User: What is the target, and where does the binder sit on it?

Model: It is an HPt domain-containing protein from Gammaproteobacteria. The site is mostly helical, with one stretch offering hydrophobic side chains among charged ones and another offering small and polar residues, a phenylalanine and an adjoining loop.

User: The binder is an 80-residue miniprotein, and these are the starting sequences.

Target: MMESSEQRIAALFKSYRDDLPVRIHDLESKWEELKRGWNLPCAAEFDIACHNIAGSAPTFDLPEIGEAARVVERDIKALINGEADFNSAKVNEIDVKMHALRNSLKSSLG

Starting binder: MDEEEFMDEIDEALASSSNSGEPFGPMRKVVKVIMKRLRNGDDEDDIYDALYDYFSGFLSDETADELATLAIEKAQELLQ

This is the structural model for those sequences.
């Protein structure tokens, strides 16, 4: 019997949820790289990764993860656009938001 | 069909999903929007193009294609 559309949608939801820990781990790794040395190519990759999680997570019924990613995205865009300075205070602010993102993953998928 | 209006409806359906309690709640709402457009006689290919454009903004092209395709298939199934 062919899979129904609902069964295939459920498989996409499962695949997204299974991949999300790896995506967030990769995002955390990019953030650690930026903390070692700010550079626009890495910041742009980080921004895109944040954007994709922020947009996709609500689609897959994970709005809290989406919001946590959006909060990080806003900060990185402000740095890229020169609207904020990359300094120890900003790093600490983004660290807190990255931990919130990690915690939202545990609470949403746990 | 007015693509911008359709994409706004999809965006609104997904924004309201957090209080659903139903499995796959966001997609069930998206499917209902598609059903409305199909009942109005909107062209399936136009609906696909708008959904693909919407999802490809934050999903891979492959996932955007699959999700758009499946949502339309589910809508058509429910209209039978």
């Amino acid at each position: 019997m062919m899979e129904s559309s609902e069964q295939r949608i459920a498989a996409l939801f499962k695949s997204y949820r299974d991949d999300l820990p790896v995506r967030i781990h990769d995002l955390e790794s990019k953030w650690e790289e930026l903390k070692r040395g700010w550079n626009l190519p890495c910041a742009a990759e980080f921004d895109i990764a944040c954007h994709n999680i922020a947009g996709s997570a609500p689609t897959f019924d994970l709005p809290e993860i989406g919001e946590a990613a959006r909060v990080v995205e806003r900060d990185i865009k402000a740095l890229i656009n020169g609207e904020a300075d990359f300094n120890s205070a900003k790093v600490n602010e983004i660290d807190v938001k990255m931990h919130a993102l990690r915690n939202s993953l545990k609470s949403s998928l746990g | 069909m007015d693509e911008e209006e359709f994409m706004d409806e999809i965006d609104e359906a997904l924004a309201s999903s957090s209080n659903s309690g139903e499995p796959f709640g966001p997609m069930r709402k998206v499917v209902k929007v598609i059903m409305k457009r199909l009942r109005n006689g909107d062209d399936e290919d136009d609906i696909y193009d708008a959904l693909y454009d919407y999802f490809s903004g934050f999903l891979s092209d492959e996932t955007a294609d699959e999700l758009a395709t499946l949502a339309i298939e589910k809508a058509q199934e429910l209209l039978q």

How should I read the results?

Model: All structures and effects on binding are a model's predictions, not measurements. Each design is compared with its parent, the best design so far.

User: Binder Phe58, in a loop, rests against the target's Asn52, Gly55 and Ser56. Does F58L bind more tightly or more loosely in the prediction?

Model: More loosely, as modelled, so the starting design remains the parent. No reliable bound structure emerges. Glycine and serine leave a shallow surface, which a flat aromatic ring probably covers better than a branched leucine.

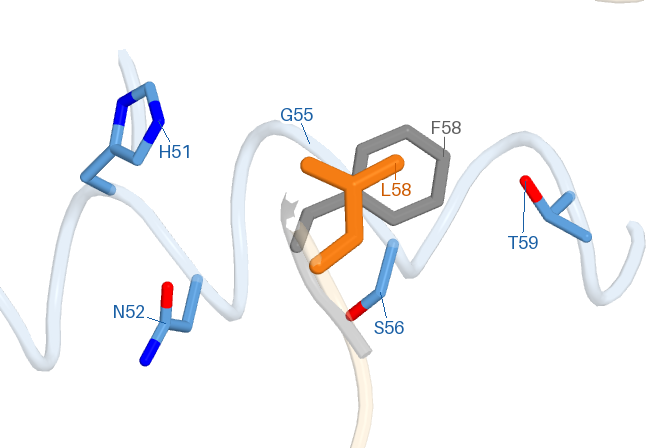
F58L near target His51, Asn52, Gly55, Ser56 and Thr59, with the old side chain gray, the new one orange and target residues blue. Here and below, any dashes link polar atoms that lie close in one sampled model; only those that persist from model to model count as bonds in the text.

User: Binder Leu14, in the first helix, touches target Thr59, and Pro26, in the second, touches Thr59 and Asp61. Is L14S/P26H a predicted upgrade or downgrade?

Model: A predicted downgrade, and it is dropped. Ser14 only grazes target Pro58 and Thr59. His26 keeps the proline's partners and hydrogen-bonds to the backbone of Pro58. Lost hydrophobic contact at 14 may outweigh that bond, but either mutation could be responsible.

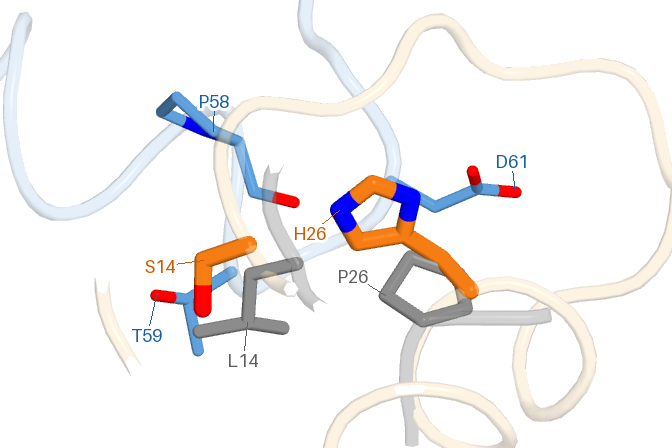
L14S/P26H beside target Pro58, Thr59 and Asp61.

User: Two binder loop residues, Phe24 and Leu59, lie against the target, the first on Ala10 and Phe13, the second on Ser56 and Phe60. Is F24S/L59I predicted to be the better binder?

Model: No, it is predicted to be worse, and the parent stays. The model cannot place this binder with confidence. Serine gives up a large nonpolar surface and isoleucine branches closer to the backbone than leucine, so both might disturb the packing.

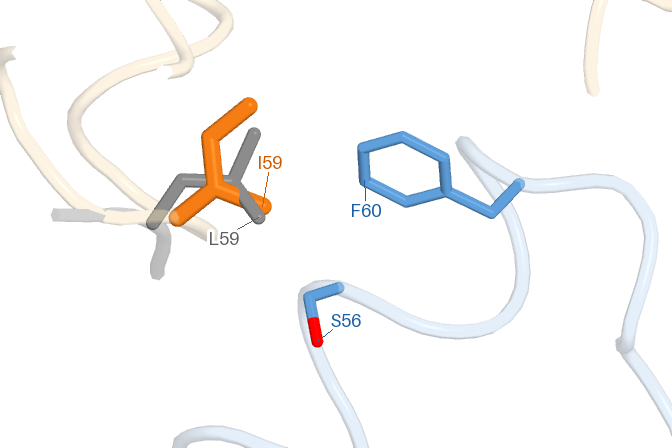
L59I with target Ser56 and Phe60.

User: Besides Leu59 on target Ser56 and Phe60, the binder has Leu67, in its fourth helix, on target Leu12. Could L59A/L67K weaken the interaction?

Model: Yes, it likely weakens it greatly, so neither mutation is kept. The docking becomes uncertain. Alanine would leave a gap by Phe60, while lysine would bring a charge against Leu12, although their costs cannot be separated.

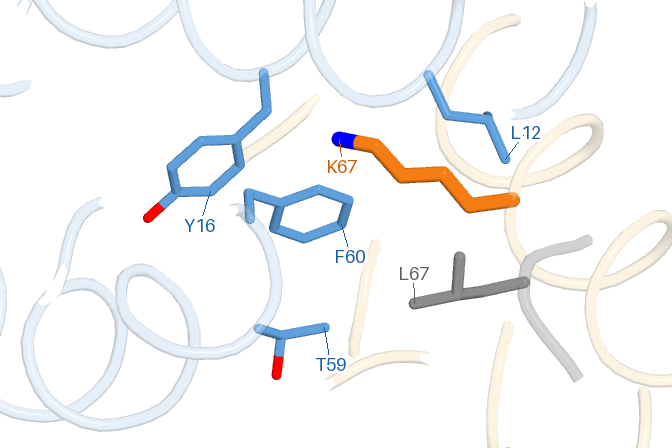
L67K among target Leu12, Tyr16, Thr59 and Phe60.

User: Binder Phe24 contacts target Ala10 and Phe13. Does F24I undermine what the parent does well?

Model: No, it builds on it, with better predicted binding, and becomes the parent. Ile24 meets target Glu6, Ile9 and Ala10, while binder Pro26 trades target Thr59 for Phe13. A compact hydrophobic side chain may settle more easily along this helix.

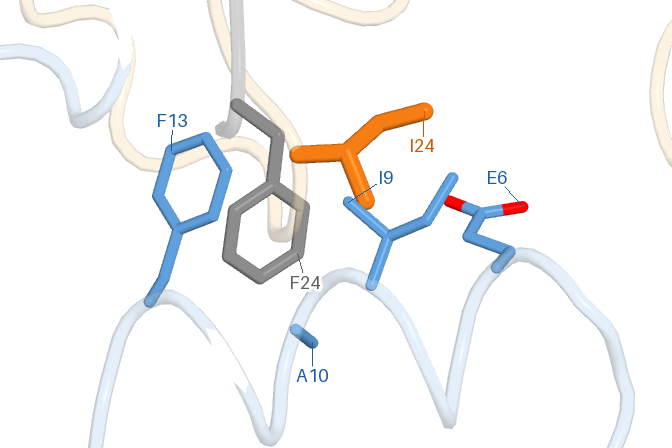
F24I facing target Glu6, Ile9, Ala10 and Phe13.

User: Binder Gly25, in the second helix, just brushes target Phe13. Does G25A weaken predicted binding?

Model: Yes, it does, by a wide margin in the model, and the glycine stays. Ala25 has no consistent target contact, and Phe13 now touches binder Ile24 instead of Pro26. That hardly explains so large a loss. Glycine may allow a backbone shape or tight fit that even a methyl group disrupts.

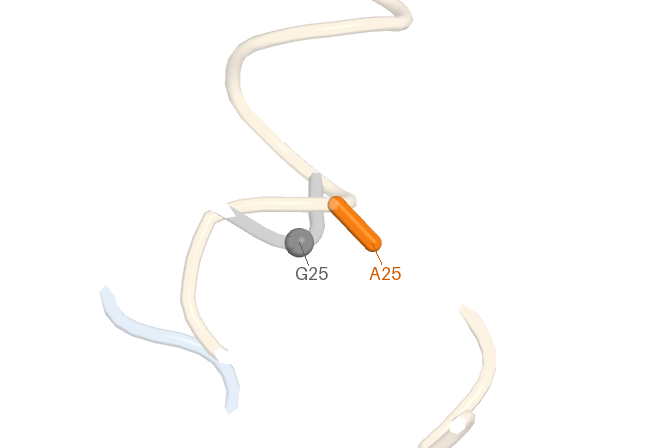
G25A, with no target residue near enough to be drawn.

User: Binder Pro26 now sits on target Phe13 and Asp61, and Glu73, in the fourth helix, hydrogen-bonds to target Ser5. Is P26M/E73L tighter or looser in the model?

Model: Much looser by prediction, so the parent is unchanged. No dependable binding arrangement appears. Methionine lacks the ring with which proline restrains the backbone, and leucine cannot make the glutamate's hydrogen bond. Either could matter.

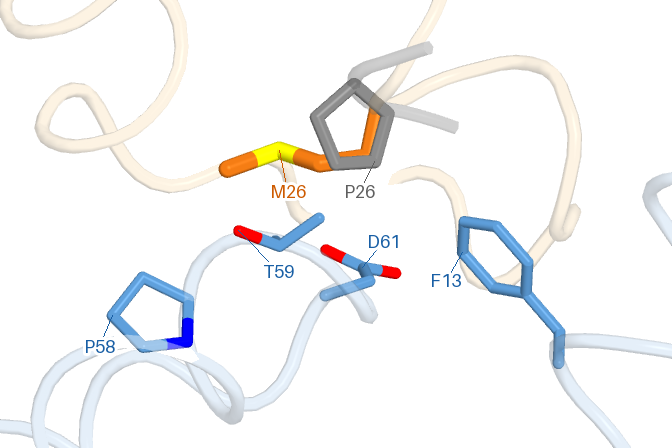
P26M near target Phe13, Pro58, Thr59 and Asp61.

User: Binder Leu14 contacts target Thr59, and Leu70, in the fourth helix, lies across target Ser5, Arg8 and Ile9. Is L14I/L70A an upgrade or a downgrade?

Model: A large predicted upgrade, making it the new parent, with F24I retained. Ile14 reaches both Pro58 and Thr59 of the target, and Ala70 still touches Arg8 and Ile9. Binder Pro26 regains Thr59, while Glu73 loses its hydrogen bond to Ser5. Isoleucine may fit its patch better, and alanine may let the helices settle together, but neither can be credited alone.

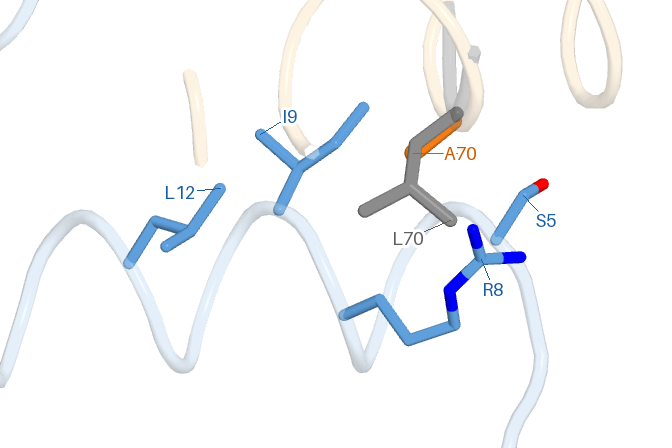
L70A opposite target Ser5, Arg8, Ile9 and Leu12.

User: Binder Phe58 still covers target Asn52, Gly55 and Ser56. Is F58Q predicted to bind better?

Model: No, it is predicted to bind worse, and Phe58 stays. Gln58 keeps Gly55 and Ser56 but loses Asn52, and the backbone hydrogen bond linking binder Gly57 and target His51 disappears. Since leucine also falls short, the ring's broad, flat shape seems to count for more than hydrophobicity alone.

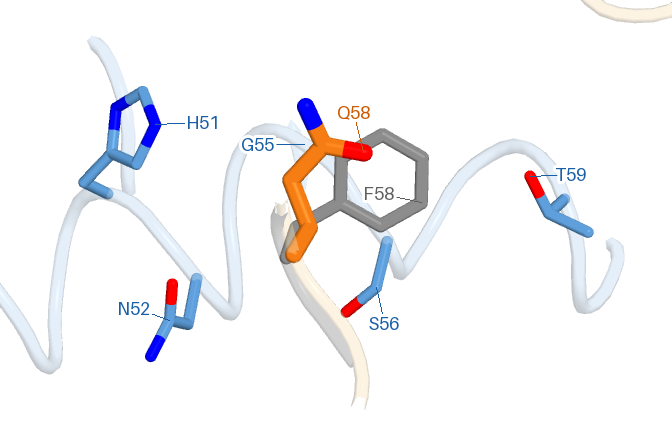
F58Q by target His51, Asn52, Gly55, Ser56 and Thr59.

User: In this parent, binder Pro26 touches target Phe13, Thr59 and Asp61. Could P26D weaken the interaction?

Model: Yes, a severe weakening is expected, and the mutation is discarded. Asp26 makes a backbone hydrogen bond with Asp61 but loses Phe13 and Thr59. It also brings two negative charges close together, so repulsion probably adds to the loss of proline's packing and rigidity.

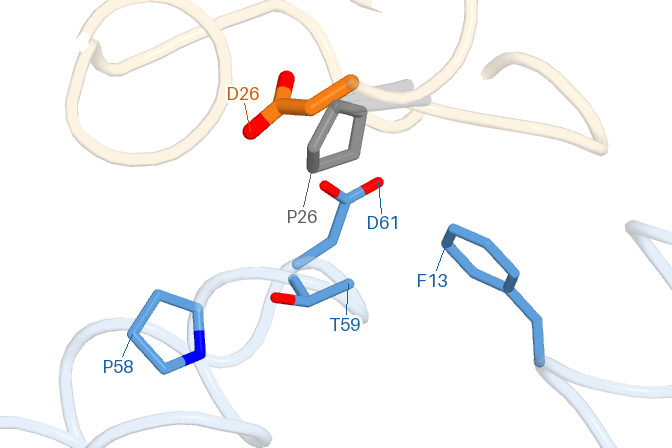
P26D alongside target Phe13, Pro58, Thr59 and Asp61.

User: Binder Ile24 now spans target Glu6, Ile9, Ala10 and Phe13, and Pro26 has the same three partners. Does I24Y/P26V undermine the parent's predicted binding?

Model: Yes, the model says it does, so the parent stands. Tyr24 hydrogen-bonds to Glu6 and touches Ile9, but leaves Ala10 and Phe13. Val26 has only a backbone hydrogen bond with Asp61. Binder Ser17 gains contact with target Pro58 and Pro63, including a hydrogen bond to the Pro58 backbone. These gains apparently fail to replace the nonpolar packing around Phe13.

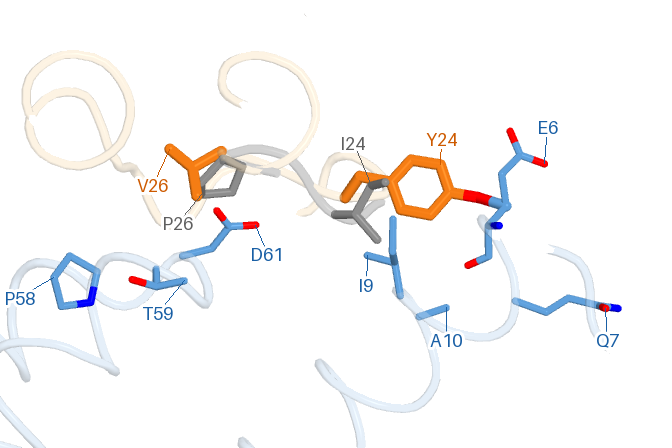
I24Y/P26V with target Glu6, Gln7, Ile9, Ala10, Pro58, Thr59 and Asp61.

User: Binder Asn19, in a loop, skims target Asp61, and Gly57, in the third helix, has that backbone hydrogen bond with His51. Does N19H/G57H weaken binding?

Model: No, predicted binding looks about the same, and the parent is retained. His19 leans on target Pro63, while His57 loses the hydrogen bond and only brushes His51 and Asn52. A gain may offset a loss, or both positions may matter little.

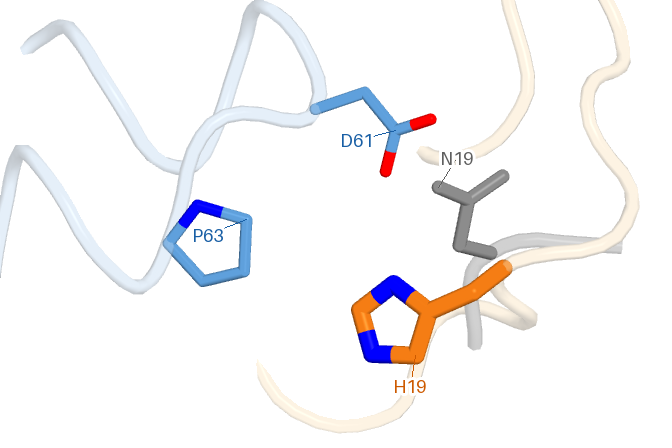
N19H next to target Asp61 and Pro63.

User: Binder Ile24 lies on target Glu6, Ile9, Ala10 and Phe13, and Glu66, in the fourth helix, on Leu12. Is I24F/E66D modelled as tighter or looser?

Model: Neither; it is expected to bind about as well, and does not replace the parent. Phe24 touches Ile9, Ala10 and Phe13, and Asp66 keeps Leu12. Binder Thr69 gains a hydrogen bond to target Arg8, while Pro26 loses Phe13. Isoleucine's earlier advantage may depend on its surroundings, or E66D may compensate for giving it up.

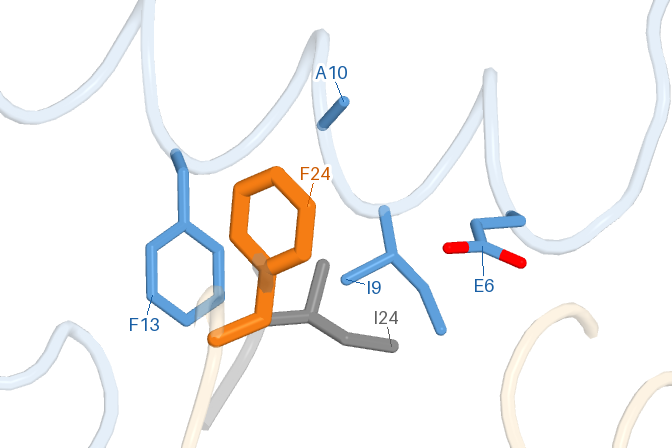
I24F against target Glu6, Ile9, Ala10 and Phe13.

User: Binder Pro23, in a loop, makes only faint contact with target Glu6. Is P23Y an upgrade or a downgrade?

Model: A steep predicted downgrade, so Pro23 remains. Tyr23 rests on target Glu6 and Ala10, but binder Ile24 loses Glu6 and Pro26 loses Phe13. The proline probably shapes the loop for its neighbours, a role that tyrosine's added contacts do not replace.

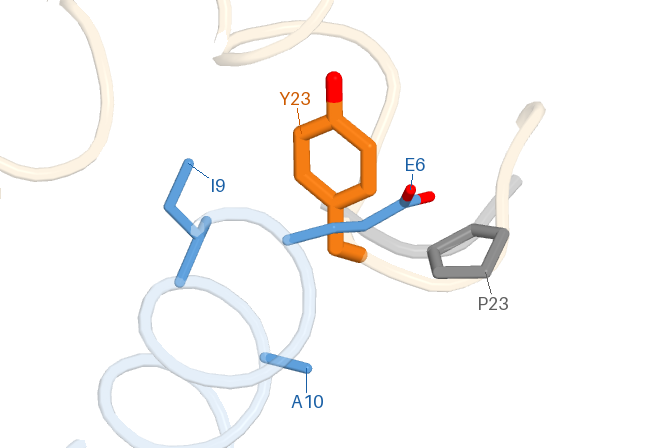
P23Y near target Glu6, Ile9 and Ala10.

User: Binder Ile14 sits on target Pro58 and Thr59, and Met27, in the second helix, on Ile9, Phe13 and Thr59. Is I14V/M27R predicted to be the better binder?

Model: No, it is predicted to be far worse, and is set aside. The model finds no convincing complex. Arginine would put a charge into a largely nonpolar patch, and valine shortens the reach of position 14, though their shares are unknown.

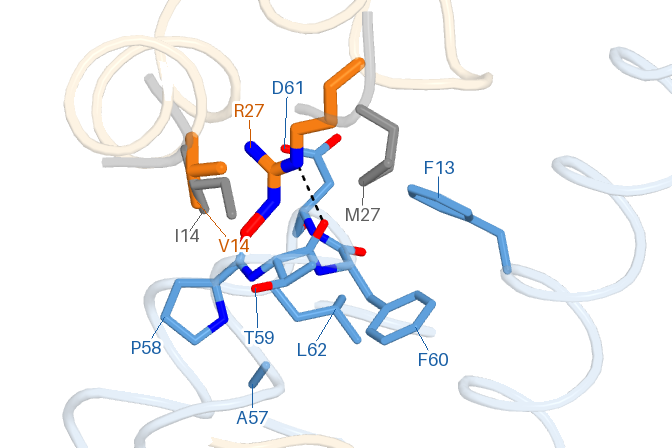
I14V/M27R around target Phe13, Ala57, Pro58, Thr59, Phe60, Asp61 and Leu62.

User: With binder Met27 on target Ile9, Phe13 and Thr59, and Glu66 on Leu12, could M27K/E66G weaken the interaction?

Model: Yes, it likely weakens it sharply, and the parent holds. Again the binder's placement is unreliable. Lysine, like arginine, probably suits this patch poorly, but glycine also removes a contacting side chain and may loosen the fourth helix.

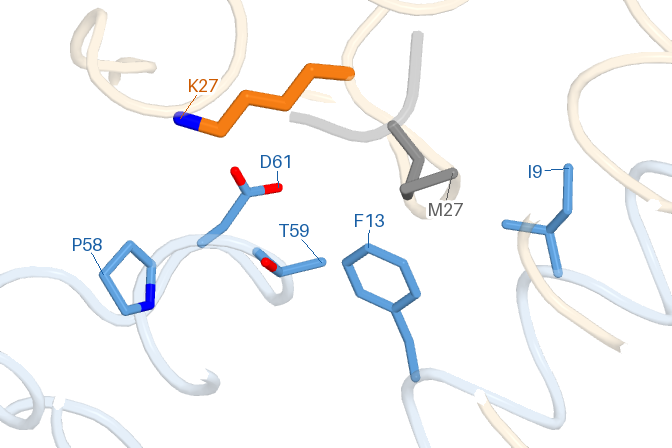
M27K close to target Ile9, Phe13, Pro58, Thr59 and Asp61.

User: Which design comes out best overall?

Model: L14I/F24I/L70A, which is predicted to bind far better than the starting design and has a confidently modelled interface.

Final binder: MDEEEFMDEIDEAIASSSNSGEPIGPMRKVVKVIMKRLRNGDDEDDIYDALYDYFSGFLSDETADELATAAIEKAQELLQ

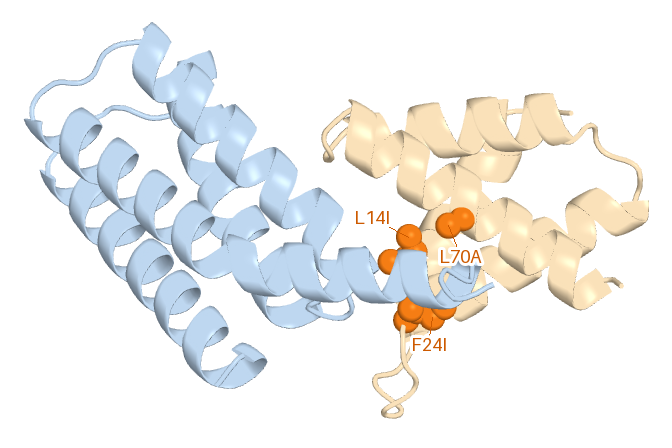
The whole final complex, with the target pale blue, the binder pale orange and the side chains that differ from the start as orange spheres.

User: What does this target want from a binder?

Model: The predictions favor closely fitted nonpolar packing. On the binder, that means isoleucine or possibly phenylalanine at 24, along with Pro26 and Met27, around target Ile9 and Phe13, and an aromatic ring at 58 over target Gly55 and Ser56. Ile14 on target Pro58 and Thr59 and a small Ala70 against Arg8 and Ile9 are favored as a pair. Binder Leu59 and Leu67 cover target Phe60 and Leu12, although the evidence for them, as for Met27, comes only from paired mutations. Binder Glu73 and Lys74 add salt bridges to target Arg8 and Glu6.

The predictions also favor keeping binder Pro23 and Gly25, which seem to position the contacting residues. They argue against an acid at 26 beside target Asp61, probably against positive charges at 27 and 67, and against trading nonpolar packing for extra hydrogen bonds.